Mutations in a minibinder against thiopurine S-methyltransferase

The target is thiopurine S-methyltransferase from Betaproteobacteria.

Target sequence: MSDPSFENRDPNSPGFWDERFDQRFMPWDQSGVPEAFEAFVASRAAQNVLIPGCGSAYEALYLAVRGWPVRAIDFSPAAVEAARVQLGVHAGVVEQADFFAFEPPFAPDWIYERAFLCALPKTRWQDYAERMAALLRPGAQLAGFFFLGATPKGPPFGIERDELDALLTPHFELVDERAVSGSIPVFAGRERWMTWRRIGAAA

Starting binder sequence: SLEELMEELMEEFGLTEEQLMDVLIDQAYRIFGGSIGAYGYTEEDLADSLEAMIEEYPELAEHYVQQAREQLERLRAQ

Co-folded model of the target and the binder:
């Protein structure tokens, strides 16, 4: 669909900014997905993908138009509604759900992390790791952008690298880690792409 | 400085301080999605977190405010 239609075209007129701010989740940039995400997708055949958090509607669309089985979820009905507008004919891949209770319609091969862990208070981090481990079969992957480093107050709740390693290594092994380009500026220098593979039960 | 950057944005785009804060809160929703609100945080909590970042981690806050400039430019062009 084309860009939203706005009546006020003069930045100095009354209400120009009010009209634009009325859409909380309006897509400001429809250009695409992060370079590291695109590279990860290009290196694989279509997989079952679960995306927790509403901030990844562009990634969900990218996968959906390429025929990947994808489900994006968010606890907020407003975030889901905004994402559905952005997804258009693919709106069916977005669902209102609580990640910690959600039963996906498929067994995920990949859960895409971006800006979700840092939205959780520290008291939920162990739950995050256990939930990811419960949803992902051995060999499946938790992969995406991990925000590292302390913050004064959340959100975002910053996790130090050694904390992240301790959180995930009971269930996952790190198989790839890359510096990223094209980070959202607030994450610049603090964001890394990581691929964590679900370790198997002993035979 | 962070204060100079925020004043520049307000002057450049004709924003009140309240409107600038609304932009920063909206940006937080775009970055973190609705999960922030879903797990016990309100818009007031987001505002409090931004204020703490401005006070205690101004270098990090500058990155956040600088990203808002790019979004405001896109919104103005529409």
């Amino acid at each position: 669909m084309s860009d939203p239609s706005f009546e006020n075209r003069d930045p100095n007129s009354p209400g120009f900014w009010d009209e634009r701010f009325d859409q909380r989740f309006m897509p400001w940039d429809q250009s695409g997905v992060p370079e590291a995400f695109e590279a990860f997708v290009a290196s694989r055949a279509a997989q079952n993908v679960l995306i927790p958090g509403c901030g990844s509607a562009y990634e969900a669309l990218y996968l959906a138009v390429r025929g990947w089985p994808v489900r994006a979820i968010d606890f907020s009905p407003a975030a889901v509604e905004a994402a559905r507008v952005q997804l258009g004919v693919h709106a069916g891949v977005v669902e209102q759900a609580d990640f910690f209770a959600f039963e996906p319609p498929f067994a995920p091969d990949w859960i895409y992390e971006r800006a979700f862990l840092c939205a959780l208070p520290k008291t939920r981090w162990q739950d995050y790791a256990e939930r990811m481990a419960a949803l992902l079969r051995p060999g499946a992957q938790l992969a995406g952008f991990f925000f590292l480093g302390a913050t004064p107050k959340g959100p975002p709740f910053g996790i130090e690298r050694d904390e992240l390693d301790a959180l995930l290594t009971p269930h996952f092994e790190l198989v790839d880690e890359r510096a990223v380009s094209g980070s959202i500026p607030v994450f610049a220098g603090r964001e890394r792409w990581m691929t964590w593979r679900r370790i198997g039960a002993a035979a | 400085s962070l204060e100079e950057l925020m004043e520049e944005l307000m002057e450049e785009f004709g924003l009140t301080e309240e409107q600038l804060m609304d932009v920063l809160i909206d940006q937080a929703y775009r970055i973190f999605g609705g999960s922030i609100g879903a797990y016990g945080y309100t818009e007031e909590d987001l505002a409090d977190s931004l204020e703490a970042m401005i006070e205690e981690y101004p270098e990090l806050a500058e990155h956040y405010v600088q990203q808002a400039r790019e979004q405001l430019e896109r919104l103005r062009a529409q």

Every structure and effect described here is predicted, and none rests on a binding measurement.

Step 1 introduces L46V into helix 3 of the starting binder. Judged against the template, meaning the best design so far, the variant's predicted hold on the target is neither firmer nor looser. Binder Leu46 rests against target Pro155, whereas the shorter valine has no lasting contact, and binder Tyr57 picks up target Ala150. The leucine contact appears dispensable here. The template, which changes only upon an improvement, stays the same.

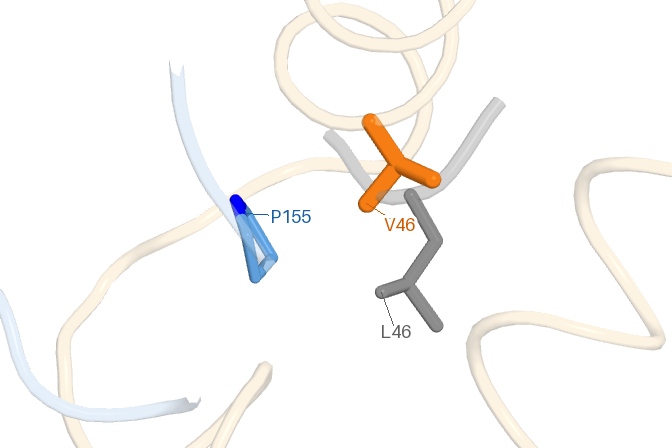
L46V beside target Pro155, with the old side chain in gray, the new one in orange and the target in blue. The close-ups each come from a single predicted structure, whose polar contacts are dashed; a bond that most other predictions lack is treated as absent in the text.

Step 2 makes Y41V in the loop between helices 2 and 3. The variant is expected to bind far more strongly than the template. Binder Val41 keeps the tyrosine's contacts with target Pro121 and Phe157 and adds Pro155. Nearby, binder Tyr39 gains packing against target Phe75 and a hydrogen bond to the Phe99 backbone, while binder Arg30 reaches target Arg20. A compact, branched side chain probably lets the loop settle more closely onto this nonpolar patch. Y41V is carried forward.

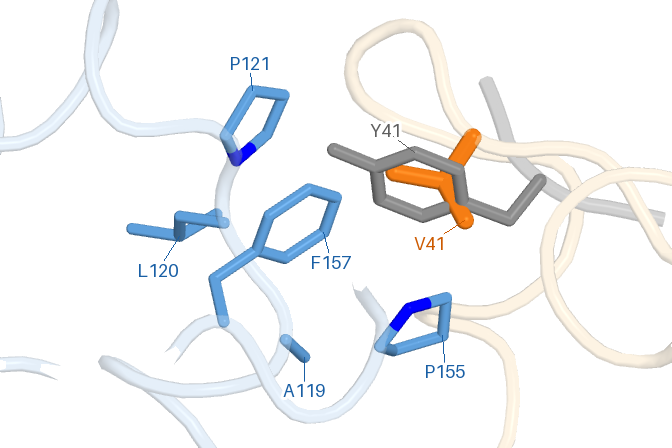
Y41V among target Ala119, Leu120, Pro121, Pro155 and Phe157.

Step 3 combines L15F+E56M+Q67Y. With these mutations, the modelled complex seems more loosely bound. In binder helix 4, Gln67 lies against target Pro185 and Val186, but tyrosine leaves them and only grazes Phe25 and Pro27. Binder loop residue 15 loses most of its contact with target Pro4, while Met56 in helix 3 retains target Pro152. Despite some new contacts elsewhere, binder Asp26 loses its salt bridge with target Arg9, and binder Ile31 parts from target Val186. Poorer coverage of that valine may contribute, but no mutation is isolated.

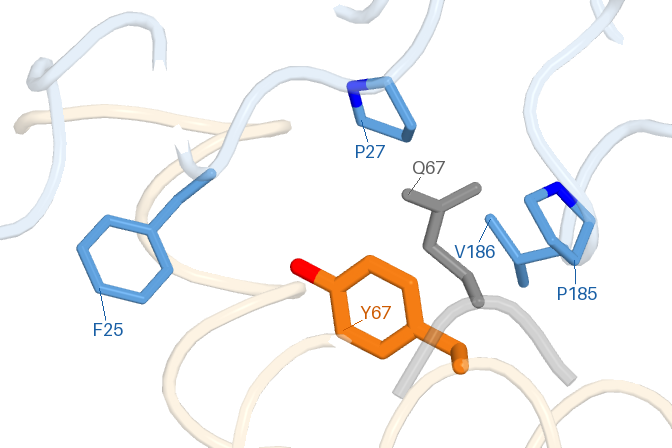
Q67Y with target Phe25, Pro27, Pro185 and Val186.

Step 4 pairs E56I+Y64M, in helices 3 and 4. In this variant, the computed interaction with the target is greatly weakened. In the template, binder Glu56 meets target Pro152 and binder Tyr64 covers target Val186. The variant cannot be placed reliably on the target, so its contacts are unknown. A flexible methionine may be a poor substitute for the broad aromatic ring, although the two mutations cannot be separated.

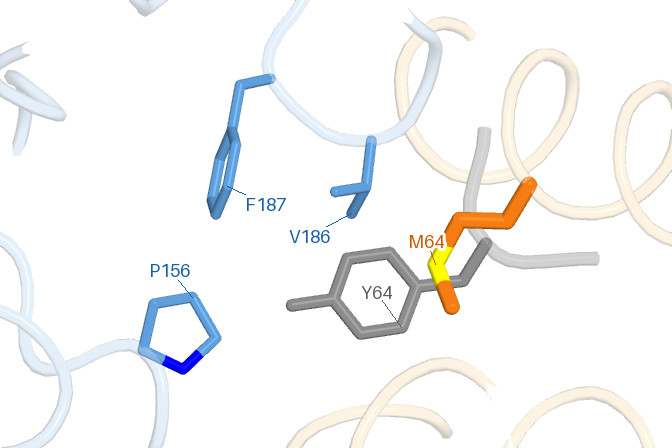
Y64M near target Pro156, Val186 and Phe187.

Step 5 places R76E+A77R at the end of helix 4. After these mutations, the binder is predicted to bind more loosely. Binder Arg76 touches target Met1, whereas Glu76 has no stable partner, and position 77 has none before or after. The binder shifts, leaving target Pro4, Phe6 and Arg9 and gaining contacts with Trp17 and Ala119. The local contacts do not readily explain the result.

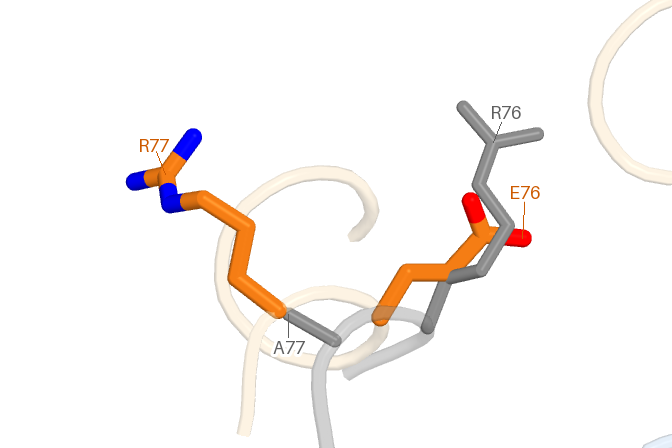
R76E+A77R, with the old binder laid onto the new pose and no target residue close enough to be drawn.

Step 6 makes I31L in helix 2. Compared with the template, the variant has a looser predicted hold on the target. Binder Ile31 fits against target Ile184, Val186 and Phe187, but leucine keeps only Val186, and the binder moves on the target. Since the two side chains are equal in size and similarly hydrophobic, the likely cause is shape: leucine branches farther from the backbone and may sit awkwardly here.

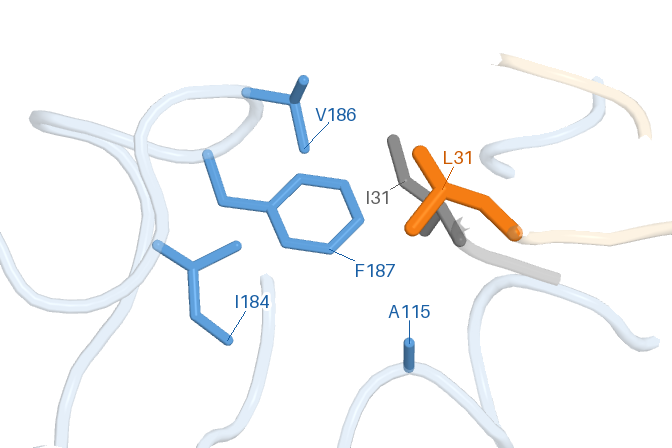
I31L with target Ala115, Ile184, Val186 and Phe187.

Step 7 introduces Y57D+H63G. This variant is expected to show stronger binding than the template. In the loop before helix 4, binder Asp57 gives up the tyrosine's contact with target Ala150, keeps Pro152 and forms a salt bridge with Arg190. Within helix 4, binder His63 lies on target Pro185, Val186 and Ala188, while glycine only brushes the first two. The binder also repositions, trading target Pro4, Phe6 and Arg9 for Trp17 and Phe21. Charge pairing, relief of crowding or both could underlie the gain. Both mutations enter the template.

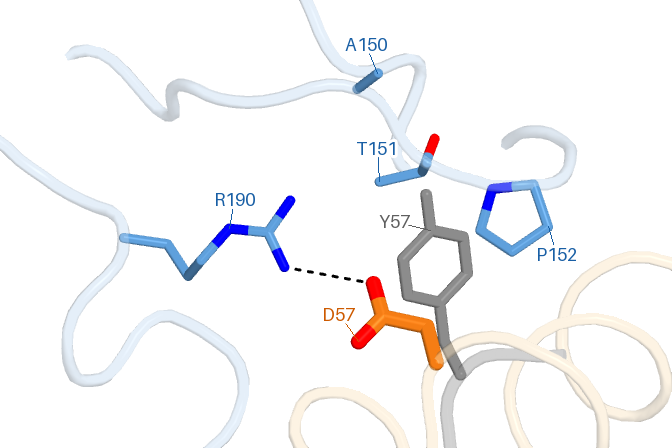
Y57D with target Ala150, Thr151, Pro152 and Arg190.

Step 8 tests E70I in helix 4. With it, the modelled complex seems just as tightly bound. Binder Ile70 sits against target Pro185, which the glutamate hardly reaches. However, the binder shifts and loses contacts with target Trp17 and Arg24, including a salt bridge to the latter. Gains and losses may cancel, and the mutation is not kept.

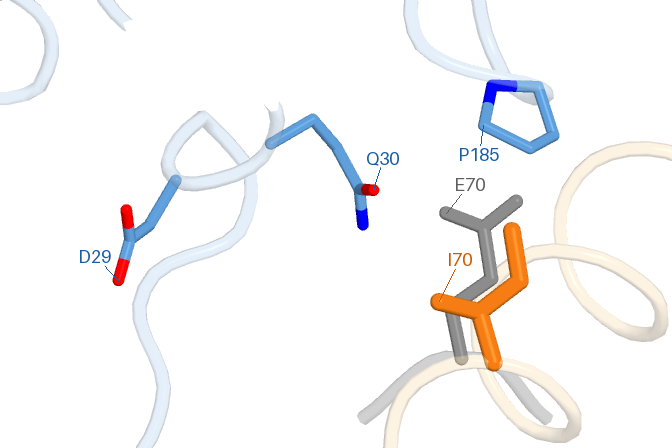
E70I near target Asp29, Gln30 and Pro185.

Step 9 makes F32L in helix 2. After this mutation, the binder is predicted to attach more loosely. Binder Phe32 occupies a pocket formed by target Cys118, Ala119, Pro155, Pro156 and Phe187, of which leucine reaches only Ala119 and Pro155. Binder Ser49 also loses its hydrogen bond to the target Lys153 backbone. The pocket appears to need the reach and flat face of the ring, and contacts gained elsewhere do not compensate.

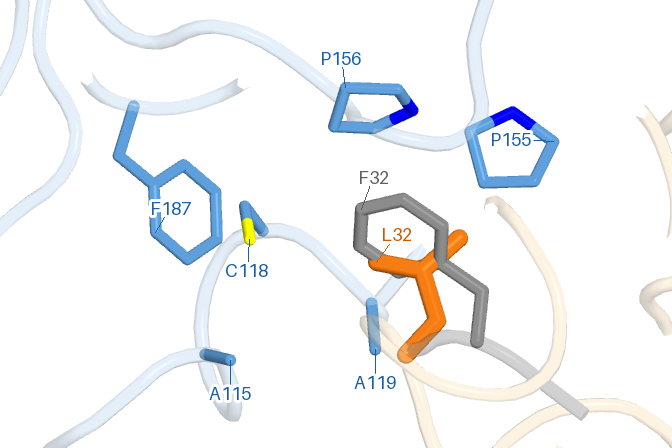
F32L among target Cys118, Ala119, Pro155, Pro156 and Phe187.

Step 10 introduces R74V in helix 4. Judged against the template, the computed hold on the target is no firmer and no looser. Binder Arg74 only skims target Gln30, and valine makes no persistent contact, while binder Leu72 and Arg76 gain target Phe21 and Trp17, respectively. Position 74 seems to contribute little in this arrangement, and the arginine stays.

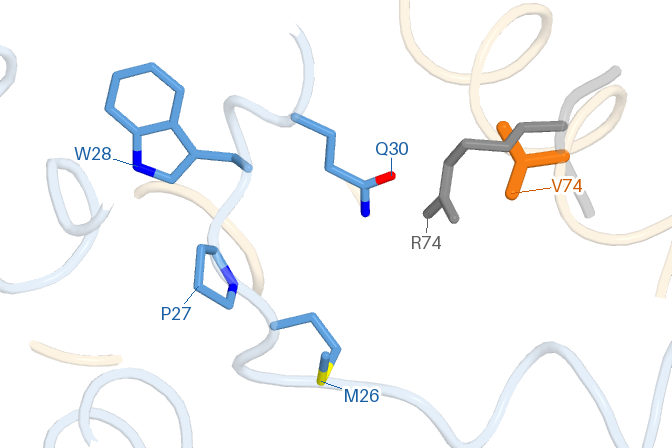
R74V near target Met26, Pro27, Trp28 and Gln30.

Step 11 pairs G33N+E56V. Binding is expected to be on par with the template. In the loop after helix 2, binder Asn33 hydrogen-bonds to target Ser76, which glycine scarcely meets. Binder Val56 lies on target Pro152 as the glutamate does, suggesting that this contact needs no charge. Binder Ser49 loses contacts with target Lys153 and Pro155, perhaps offsetting the new bond. Neither mutation is retained.

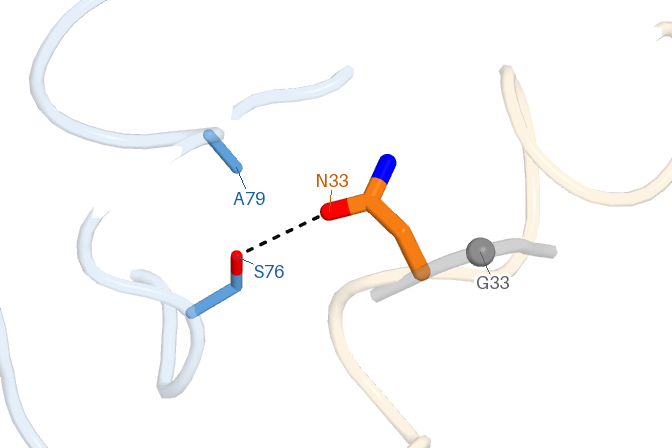
G33N with target Ser76 and Ala79.

Step 12 combines F13Y+D57Q+E70I. With these mutations, the predicted complex seems as tightly bound as before. In helix 1, binder residue 13 loses target Trp17, while binder Ile70 again meets target Pro185. Binder Gln57 keeps target Pro152 and exchanges the Arg190 salt bridge for a hydrogen bond to the Ala150 backbone. That salt bridge therefore looks replaceable, at least in this combination. The template is unchanged.

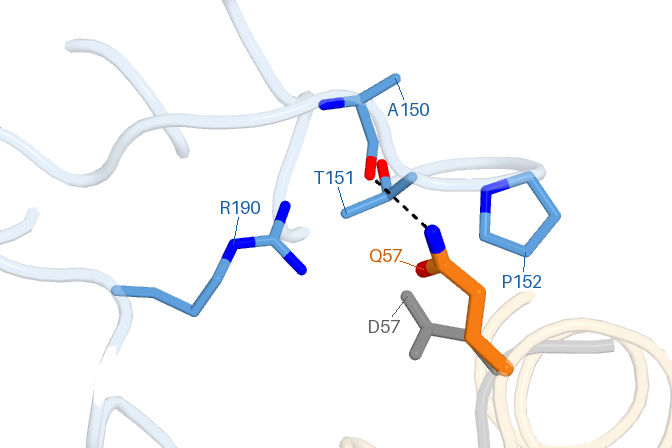
D57Q with target Ala150, Thr151, Pro152 and Arg190.

Step 13 tests R30E+Y64W+R76I. In this variant, the modelled interaction is preserved. Binder residue 30, in helix 2, loses target Trp28, and binder residue 76 loses its faint contact with target Phe16 and Trp17. Binder Trp64 keeps the tyrosine's packing against target Val186, hydrogen-bonds to its backbone and also reaches Pro156. A larger aromatic residue thus seems acceptable here, and its gains may balance the losses. None of the mutations is adopted.

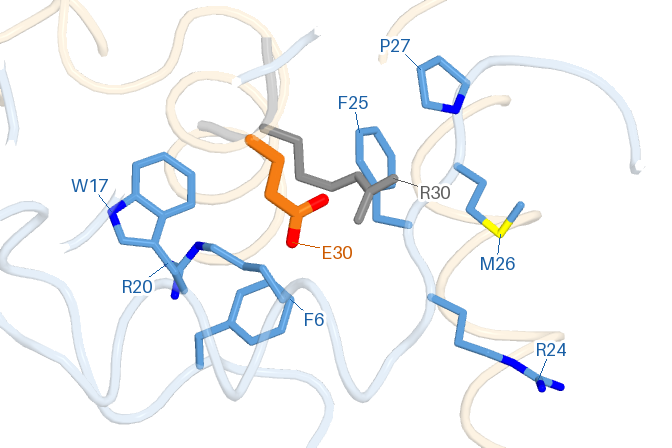
R30E near target Arg20, Arg24, Phe25, Met26 and Pro27.

Step 14 makes I31A+Q67A. Afterward, the binder is predicted to bind as before. Binder Ile31 presses on target Trp28, Val186 and Phe187, which alanine touches only lightly. Binder Ala67 keeps target Pro185 but loses Val186. New polar contacts may compensate, including a salt bridge from binder Asp26 to target Arg20. Taken with I31L, this suggests that position 31 tolerates lost bulk better than altered branching, although the templates differ. The alanines are not kept.

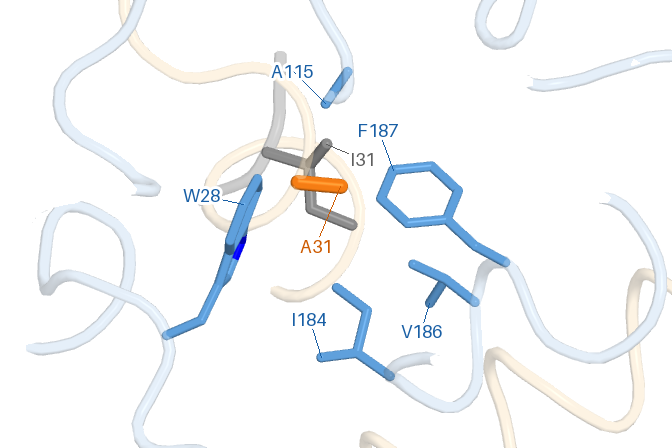
I31A with target Trp28, Ala115, Ile184, Val186 and Phe187.

Step 15 combines F32V+G63K+Q66E. Relative to the template, the variant's predicted hold is far looser. Binder Val32 retains target Ala119, Pro155 and Pro156 but, like leucine, misses Cys118 and Phe187. In helix 4, binder Lys63 leans on target Pro185 and hydrogen-bonds to the Ala188 backbone, while binder residue 66 stays on target Pro185. Contacts with target Arg24 and Lys153 disappear. An underfilled pocket would agree with F32L, but the two new charged side chains may share responsibility.

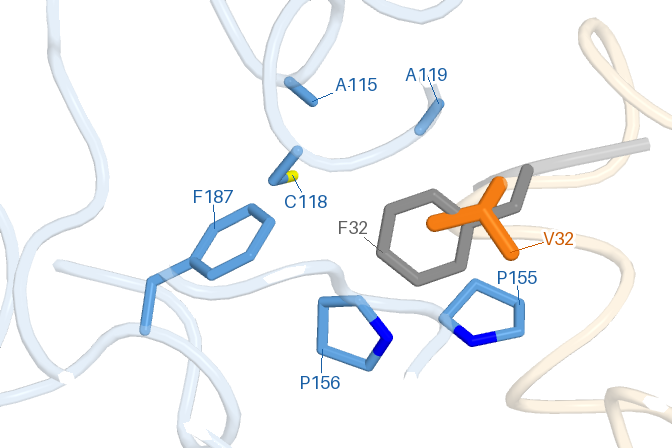
F32V among target Cys118, Ala119, Pro155, Pro156 and Phe187.

Step 16 introduces A38G in the loop between helices 2 and 3. The variant is expected to bind about as well as the template. Without its methyl group, binder residue 38 keeps only a glancing contact with target Phe75, but binder Tyr39 now lies against that ring and may make up the difference. Alanine remains in the template.

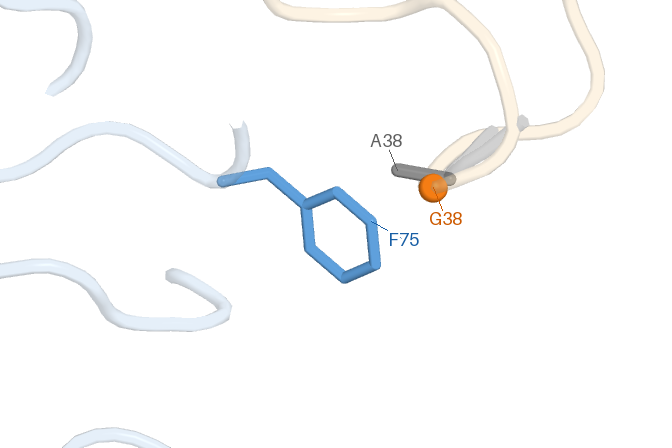
A38G beside target Phe75.

Step 17 tests V23E+D26N+Q66L. With these mutations, the modelled complex seems more tightly bound. In helix 2, binder residue 23 trades packing against target Phe21 for hydrogen bonds to the side chain and backbone of Ser5. Binder residue 26 gives up its salt bridge with target Arg24, instead resting on Phe6 and hydrogen-bonding to Arg20. Binder Leu66 keeps the glutamine's contact with target Pro185, offering it a nonpolar surface. The binder shifts, bringing its Tyr29 onto target Phe16 and Trp17. A better fit to the target's N-terminal region is plausible, though no single mutation can be credited. All three are carried forward.

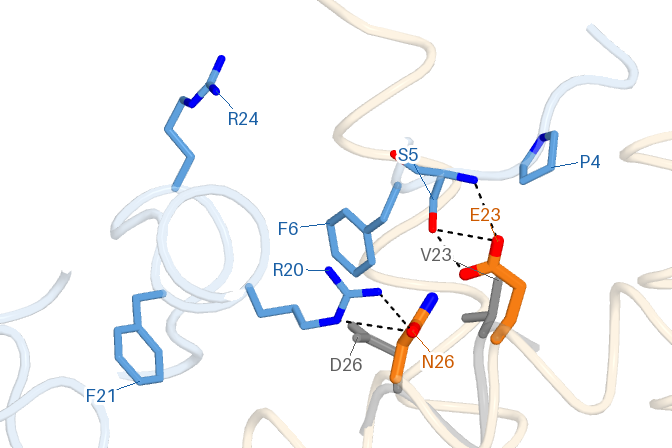
D26N+V23E with target Pro4, Ser5, Phe6, Arg20, Phe21 and Arg24.

The best design overall carries V23E+D26N+Y41V+Y57D+H63G+Q66L. It is predicted to bind far more strongly than the starting binder, and its interface is modelled with confidence.

Final binder sequence: SLEELMEELMEEFGLTEEQLMDELINQAYRIFGGSIGAYGVTEEDLADSLEAMIEEDPELAEGYVLQAREQLERLRAQ

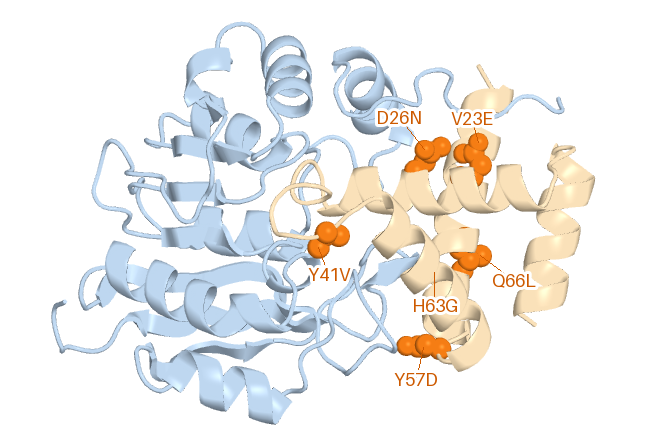
The whole final complex, with the target in pale blue, the binder in pale orange and the side chains that differ from the start as orange spheres.

The predictions favor a binder with closely fitted nonpolar side chains around target Pro155 and along the stretch from Ile184 to Phe187. The clearest preferences are phenylalanine at binder position 32 and a compact valine at 41, with neighboring binder Tyr39 lying among target Phe75, Phe100, Phe116 and Leu120. Isoleucine suits binder position 31, although alanine is tolerated in one combination. Less certainly, position 64 favors an aromatic ring, tyrosine or tryptophan, over target Val186.

Around this core, the predictions favor binder Glu23 and Asn26 as hydrogen-bonding partners for target Ser5 and Arg20, together with aspartate or glutamine at binder position 57, glycine at 63 and leucine at 66. These preferences all come from combined mutations. The changes tried at binder positions 38, 46, 70 and 74 make little computed difference. The predictions argue against smaller aliphatic residues at 32, leucine at 31 and tyrosine at 41, and they suggest caution with methionine at 64, tyrosine at 67 and the R76E+A77R pair.